How does a nanobody grip a surface that is rich in charged and polar side chains, with only a few nonpolar ones among them? That is the problem posed by this largely helical site on a putative phosphoesterase or phosphohydrolase. Every structure and binding outcome here comes from computation, not experiment.

Target sequence: MTPPIFFMSDTHFDSERTWTYSRRPFASVADMNQHMLKAINKLPKNSVLWHLGDWGKFEFVEAIRSDIQVQLVMGNWDEDAYKATGLSFEAWRDKLLGMGFAAVYEHPLVLPISNDESYWLCHKPSERNPGYFNLFGHIHRCMLAKANGLNVGVDQHFYAPISLDTVRFWRNAIENHYDEEVWME

Starting nanobody: EVQLVESGGGLVQPGGSLRLSCTTSTSISSFQIMGWYRQAPGKQRELVASIFSGGGKNYADSMKGRFTISRDNARNTVFLEMNNLTTEDTAVYYCNAFDLDGEDGAEDYWGQGTQVTVSS

A model of the two together, with the target as the first chain:
Amino acid sequence: MTPPIFFMSDTHFDSERTWTYSRRPFASVADMNQHMLKAINKLPKNSVLWHLGDWGKFEFVEAIRSDIQVQLVMGNWDEDAYKATGLSFEAWRDKLLGMGFAAVYEHPLVLPISNDESYWLCHKPSERNPGYFNLFGHIHRCMLAKANGLNVGVDQHFYAPISLDTVRFWRNAIENHYDEEVWME
Amino acid sequence: EVQLVESGGGLVQPGGSLRLSCTTSTSISSFQIMGWYRQAPGKQRELVASIFSGGGKNYADSMKGRFTISRDNARNTVFLEMNNLTTEDTAVYYCNAFDLDGEDGAEDYWGQGTQVTVSS
Repeated sequence: MTPPIFFMSDTHFDSERTWTYSRRPFASVADMNQHMLKAINKLPKNSVLWHLGDWGKFEFVEAIRSDIQVQLVMGNWDEDAYKATGLSFEAWRDKLLGMGFAAVYEHPLVLPISNDESYWLCHKPSERNPGYFNLFGHIHRCMLAKANGLNVGVDQHFYAPISLDTVRFWRNAIENHYDEEVWME
Repeated sequence: EVQLVESGGGLVQPGGSLRLSCTTSTSISSFQIMGWYRQAPGKQRELVASIFSGGGKNYADSMKGRFTISRDNARNTVFLEMNNLTTEDTAVYYCNAFDLDGEDGAEDYWGQGTQVTVSS
């Protein structure tokens, strides 16, 4: 049985700066945290959640059901937090695993779904791989899509994870239904 | 059906303390999230604090350091310790529970509320 797969990024848990600068529509940072945590906790049993970086306060993973496998691909805020510790990456990763993350990836990677379907996972659009359809974050509300990729950041998706089926919907739309006016640089 | 009963509200002077309790009709270990909200007259209901099944907590900024949420699984009770109260804390306080596996899927349950009044 294949586990349900979901994507998100840029939660920035407990970040007053992000709540303010991204004009997130919550009455408080606590309301922002609560909304996103609840959305994650509603996922089907044994879901795999790919979080493409800028998690925020890492301890908030403790509020997520243990059957949800949270896979973190590091963003720039996560990298800054890691470097501030002075730890080796392995030691820092092990701390996050102890909090409840199922995996932590320092670099972009391929997510294979099947022989004919795979995705490049990265945090920054500049880290995209032209040989793949890309999933990324970082740019918040600036742009939902690129010609070869989809922004999975919560600011574009009602502050909730999106399903693999939603990703497939957008991939088809991007590859087959939109023209260059959407992709202008 | 799932019922949540709040207690421990009342009248207290500024600077005082109160402990709110919320007892559930079912095991609180079955709820993924429990918490406290409040509503003052003419205002929207706002989150005060929540506690997750794994022990993680989420507090509104103005409550950090003054309020503490905790749970007692054996007594099916969640508590809110409120210290250094001000008149701005006057509100009806509601207990909330989120059950992923409710009879109609994921459901929120609410108590009837308990009044907290901070006044000299």

Numbering runs sequentially along each chain, without an antibody scheme. At the start, binder S50 and N58 hydrogen-bond to target Q34, and binder F52 rests on target L37 and A63. Binder I33, F98 and D108 surround target K38, with D108 forming a salt bridge. Each mutant is made from and compared with the baseline, the best design so far.

Problem: Say what N58L/L100Y does to the interaction with the target.

Solution: It greatly loosens the predicted interaction, so the baseline stays. Binder N58, in CDR2, hydrogen-bonds to target N33, Q34 and the A30 backbone, while binder L100, in CDR3, lies against target K42 and R65. The mutant cannot be placed reliably. Leucine lacks the amide for those bonds, a plausible cause, but the two swaps are not separated.

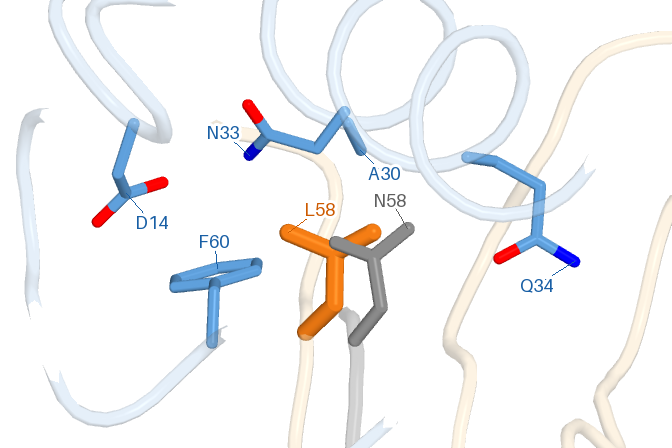
N58L beside target A30, N33 and Q34, with the old side chain gray, the new one orange and target residues blue. Only one of the repeated predictions is pictured each time, with dashes for its possible hydrogen bonds; some don't hold up in repeat predictions, and the text doesn't count them.

Problem: Is F52T tolerated without loss of affinity?

Solution: No, much of the predicted affinity is lost, and the swap is dropped. The F52 ring in CDR2 covers target L37 and A63, and with threonine no convincing complex emerges. The small, partly polar side chain probably cannot cover this nonpolar patch.

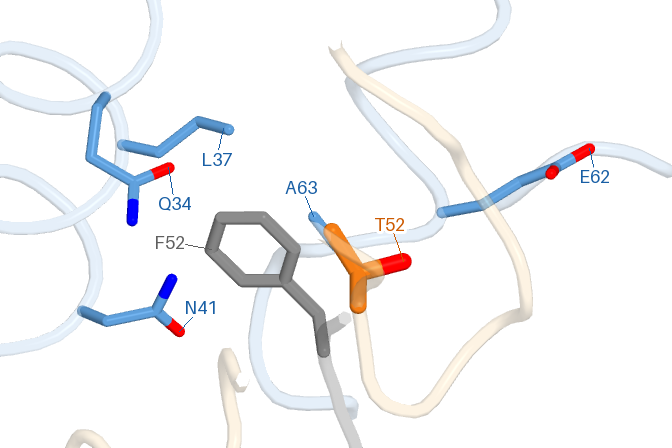
F52T near target L37, N41 and A63.

Problem: Should I prioritize G56F/G105D when choosing which binders to make?

Solution: Yes, predicted binding rises, and both swaps enter the baseline. Binder G56, in CDR2, only grazes target E62, whereas phenylalanine settles against target E59, F60, E62 and A63. Position 105 in CDR3 makes no lasting contact either way, so surface buried by the ring is the likelier cause, though it is not isolated. Elsewhere, binder L47 gains a backbone hydrogen bond to target D31, and binder N58 lets go of target N33 and F60.

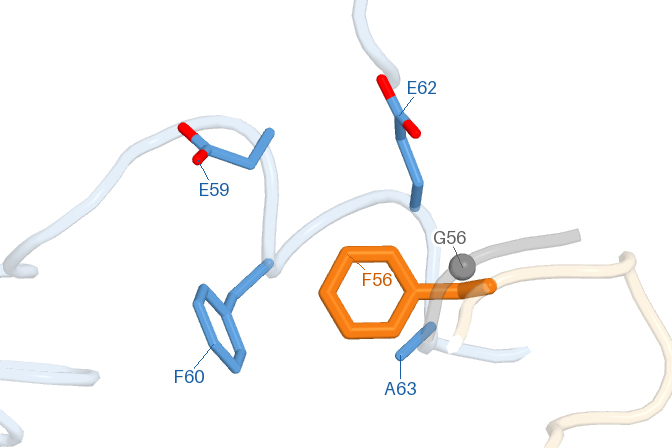
G56F with target E59, F60, E62 and A63.

Problem: Tighter or looser binding after F56D/F98H?

Solution: Far looser, by prediction, and neither swap is kept. The mutant has no dependable bound structure. Aspartate would put a negative charge near target E59 and E62, while histidine changes the CDR3 ring that lies along target K38 and K42. Either could be costly.

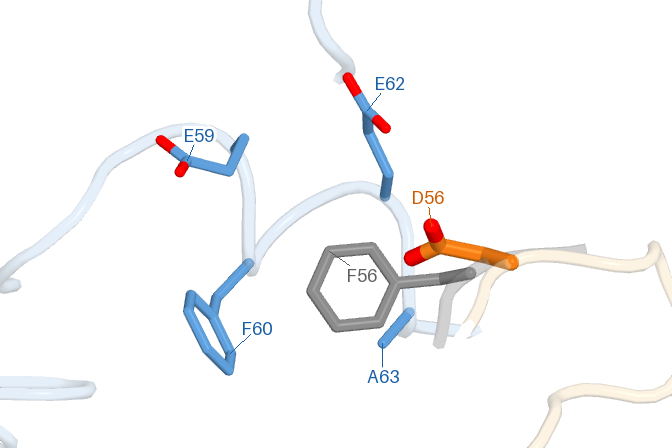
F56D laid onto the earlier design's pose, with target E59, F60, E62 and A63.

Problem: Rate Q32N: helps, hurts, or neutral?

Solution: Neutral for predicted binding, so the baseline keeps Q32. This CDR1 glutamine has no persistent target contact in the current baseline, and the shorter asparagine merely brushes target N41 and R65. Little seems to be gained or lost.

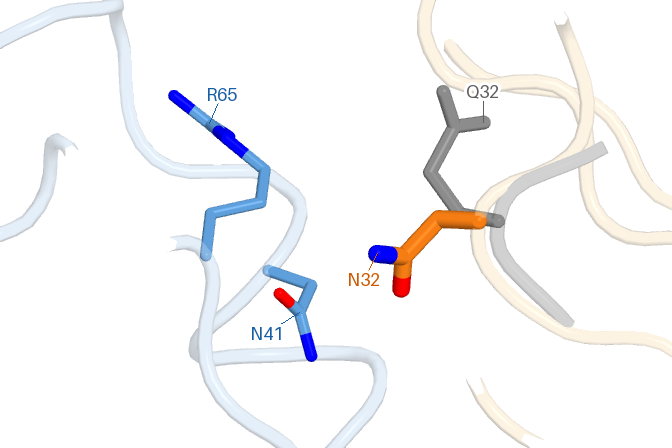
Q32N beside target N41 and R65.

Problem: Say what N58S does to the interaction with the target.

Solution: It loosens the modelled interaction severely, and N58 stays. The asparagine hydrogen-bonds to target Q34 and the A30 backbone, while the serine mutant finds no clear way to dock. Serine is also polar but shorter, which suggests that the reach and geometry of the amide matter.

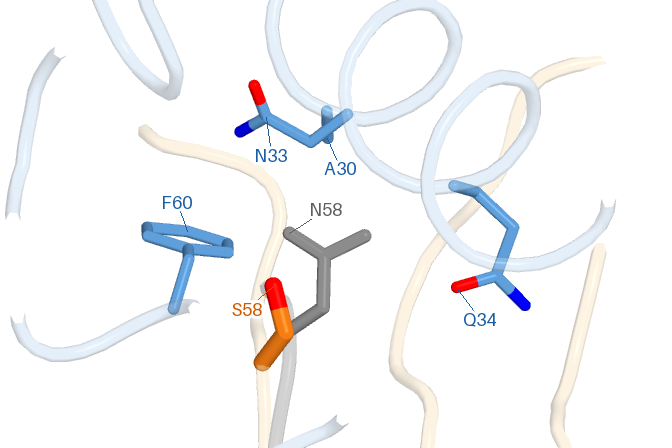
N58S with target A30, N33, Q34 and F60.

Problem: Is N58L/L100Y tolerated on the current baseline without loss of affinity?

Solution: No, predicted affinity again falls steeply, and the pair is set aside. This time there is a complex to inspect. Binder L58 touches target N33, Q34 and F60 but gives up the hydrogen bonds. Binder Y100 retains target K42 and R65, leaves N41, and reaches L43, hydrogen-bonding to its backbone. Binder K64 also loses its salt bridge to target D14. The new contacts apparently do not make up for the losses.

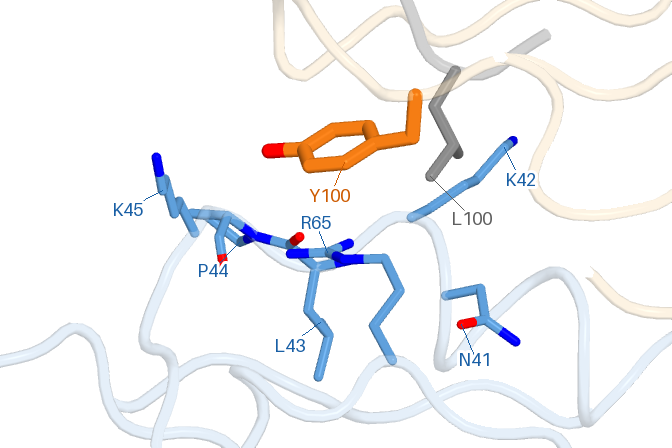
L100Y among target N41, K42, L43 and R65.

Problem: Should I prioritize F98H/E107D?

Solution: No, deprioritize it; expected binding falls sharply. Binder F98 spans target K38 and K42, but histidine meets only K38. Hydrogen bonds from binder L47 to target D31 and binder N58 to target Q34 also disappear. Position 107 in CDR3 has no regular target contact before or after, so suspicion falls on the smaller, more polar ring, without proof.

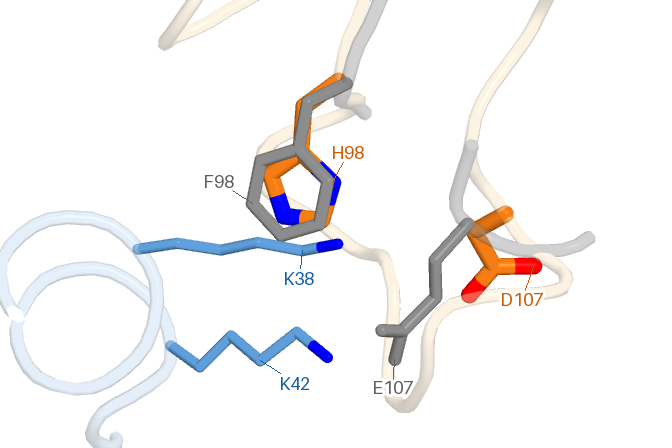
F98H/E107D with target K38 and K42.

Problem: Tighter or looser binding after F52Q/N58Y?

Solution: Much looser in the model, leaving the baseline unchanged. No trustworthy complex is found. Glutamine would offer a polar group to target L37 and A63, and tyrosine may be too bulky for the spot where asparagine bonds to target A30 and Q34. Their shares of the loss are unknown.

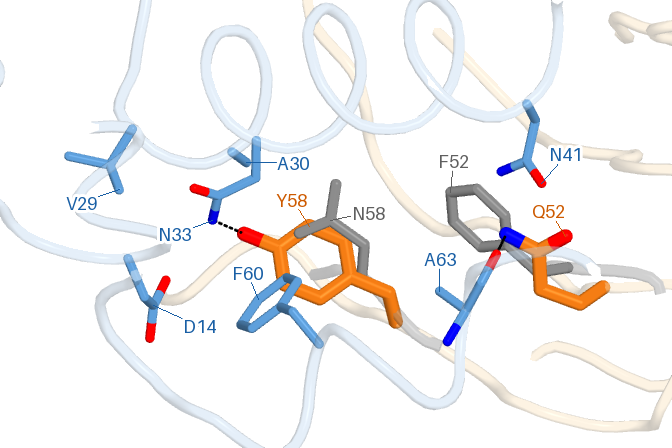
F52Q/N58Y near target A30, N33, F60 and A63.

Problem: Rate I33V/M34V: helps, hurts, or neutral?

Solution: It helps predicted binding, and both CDR1 swaps join the baseline. Binder I33 leans on target K38, while the smaller valine only skims target Q34 and K38. Binder position 34 has no sustained target contact as either residue. The contacts do not explain this gain.

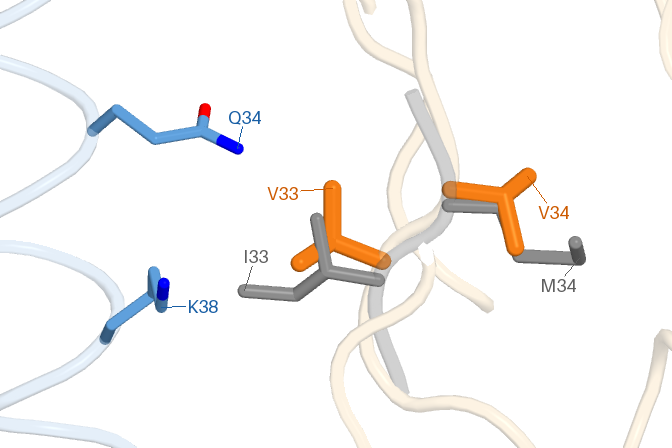
I33V/M34V with target Q34 and K38.

Problem: Say what V33A/S50H does to the interaction with the target.

Solution: It weakens the computed interaction greatly and is not carried forward. The mutant lacks a reliable placement. Histidine may crowd the spot where the small S50 of CDR2 hydrogen-bonds to target Q34, and alanine would reach less far toward target K38.

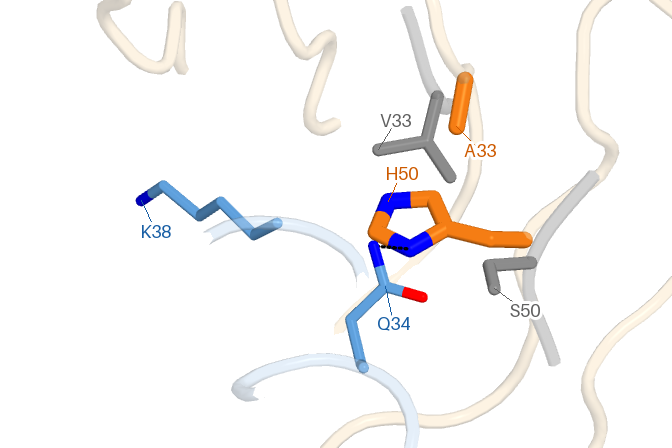
V33A/S50H beside target Q34 and K38.

Problem: Is F56E tolerated without loss of affinity?

Solution: No, the predicted loss is large, so F56 remains. Its ring contacts target E59, F60, E62 and A63, and the glutamate mutant yields no credible complex. Lost packing and repulsion from the two target glutamates are likely reasons, consistent with the earlier mutant containing F56D.

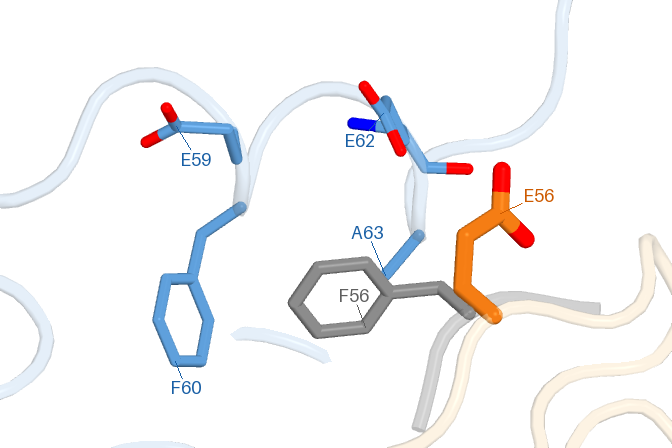
F56E laid onto the earlier design's pose, with target E59, F60, E62 and A63.

Problem: Should I prioritize Q32N on the current baseline?

Solution: Yes, predicted binding rises, and N32 joins the baseline. Here binder Q32 rests on target R65, whereas asparagine sits against target N41 and hydrogen-bonds to it. Binder V33 also makes fuller contact with target K38. The same swap is neutral before I33V/M34V, so those neighbors may position CDR1 to suit the shorter amide.

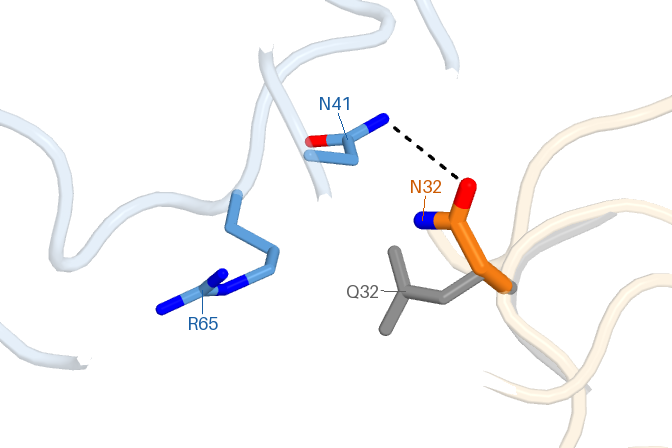
Q32N with target N41 and R65.

Problem: Tighter or looser binding after F98Q?

Solution: Looser, as modelled, and the baseline keeps F98. Glutamine still contacts target K38 and hydrogen-bonds to its backbone, and binder N96 gains a bond to that lysine too. However, binder position 98 loses target K42, and binder L100 loses target N41 and K42. As with histidine, a more polar residue seems a poor substitute for the broad phenyl ring.

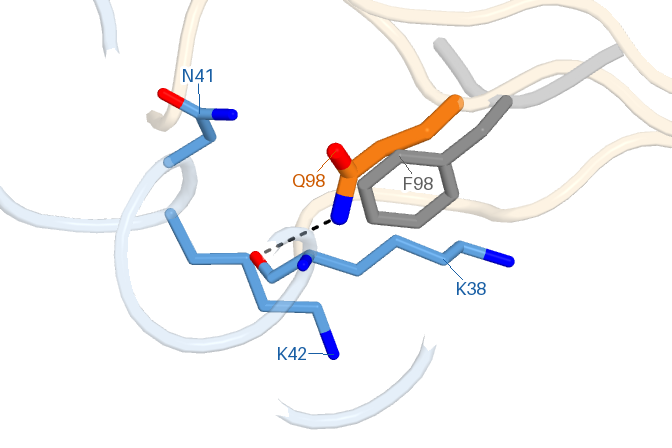
F98Q near target K38, N41 and K42.

Problem: Rate V33N/F52M: helps, hurts, or neutral?

Solution: It hurts predicted binding badly, and neither swap is kept. No bound arrangement is well supported. Asparagine puts a polar group where valine meets target K38, and flexible methionine may cover target L37 and A63 less well than a flat ring. The two effects cannot be told apart.

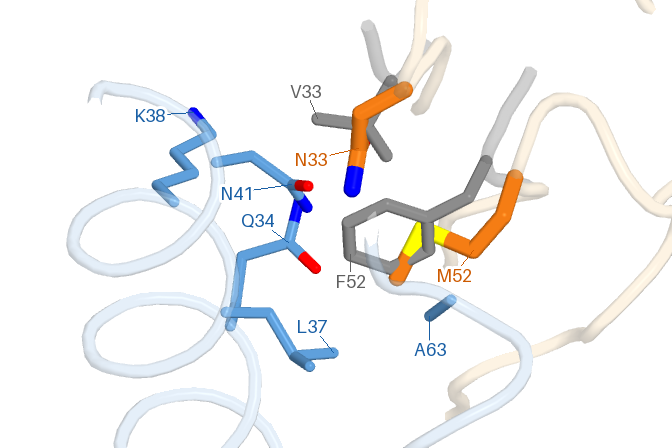
V33N/F52M with target L37, K38 and A63.

The best design overall carries Q32N/I33V/M34V/G56F/G105D. It is predicted to bind far better than the start, with a confidently modelled interface.

Final sequence: EVQLVESGGGLVQPGGSLRLSCTTSTSISSFNVVGWYRQAPGKQRELVASIFSGGFKNYADSMKGRFTISRDNARNTVFLEMNNLTTEDTAVYYCNAFDLDGEDDAEDYWGQGTQVTVSS

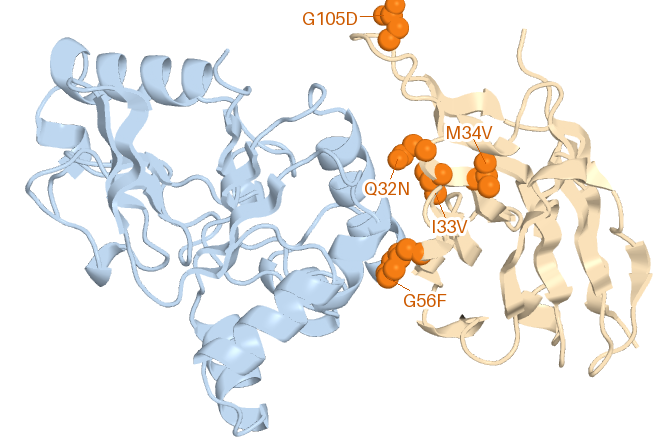
The whole final complex, with the target pale blue, the binder pale orange and side chains that differ from the start as orange spheres.

The predictions favor phenylalanine at three binder positions: F52 on target L37 and A63, F56 on the target stretch from E59 to A63, and F98 across target K38 and K42, with binder L100 alongside. Charged target residues can evidently offer packing surface, probably through their carbon chains.

Among polar contacts, they favor compact side chains: binder N58 for target A30, N33 and Q34, binder S50 for target Q34, and binder N32 for target N41, provided binder V33 and V34 accompany it. Binder L47 against target A30 and Q34, and the salt bridge from binder D108 to target K38, also persist, though no swap tests them.

The predictions argue against acids at binder position 56, smaller or more polar replacements for the rings, and giving up the amide at 58. Bulk at 50 and alanine or asparagine at 33 also look risky, although that evidence comes only from paired swaps.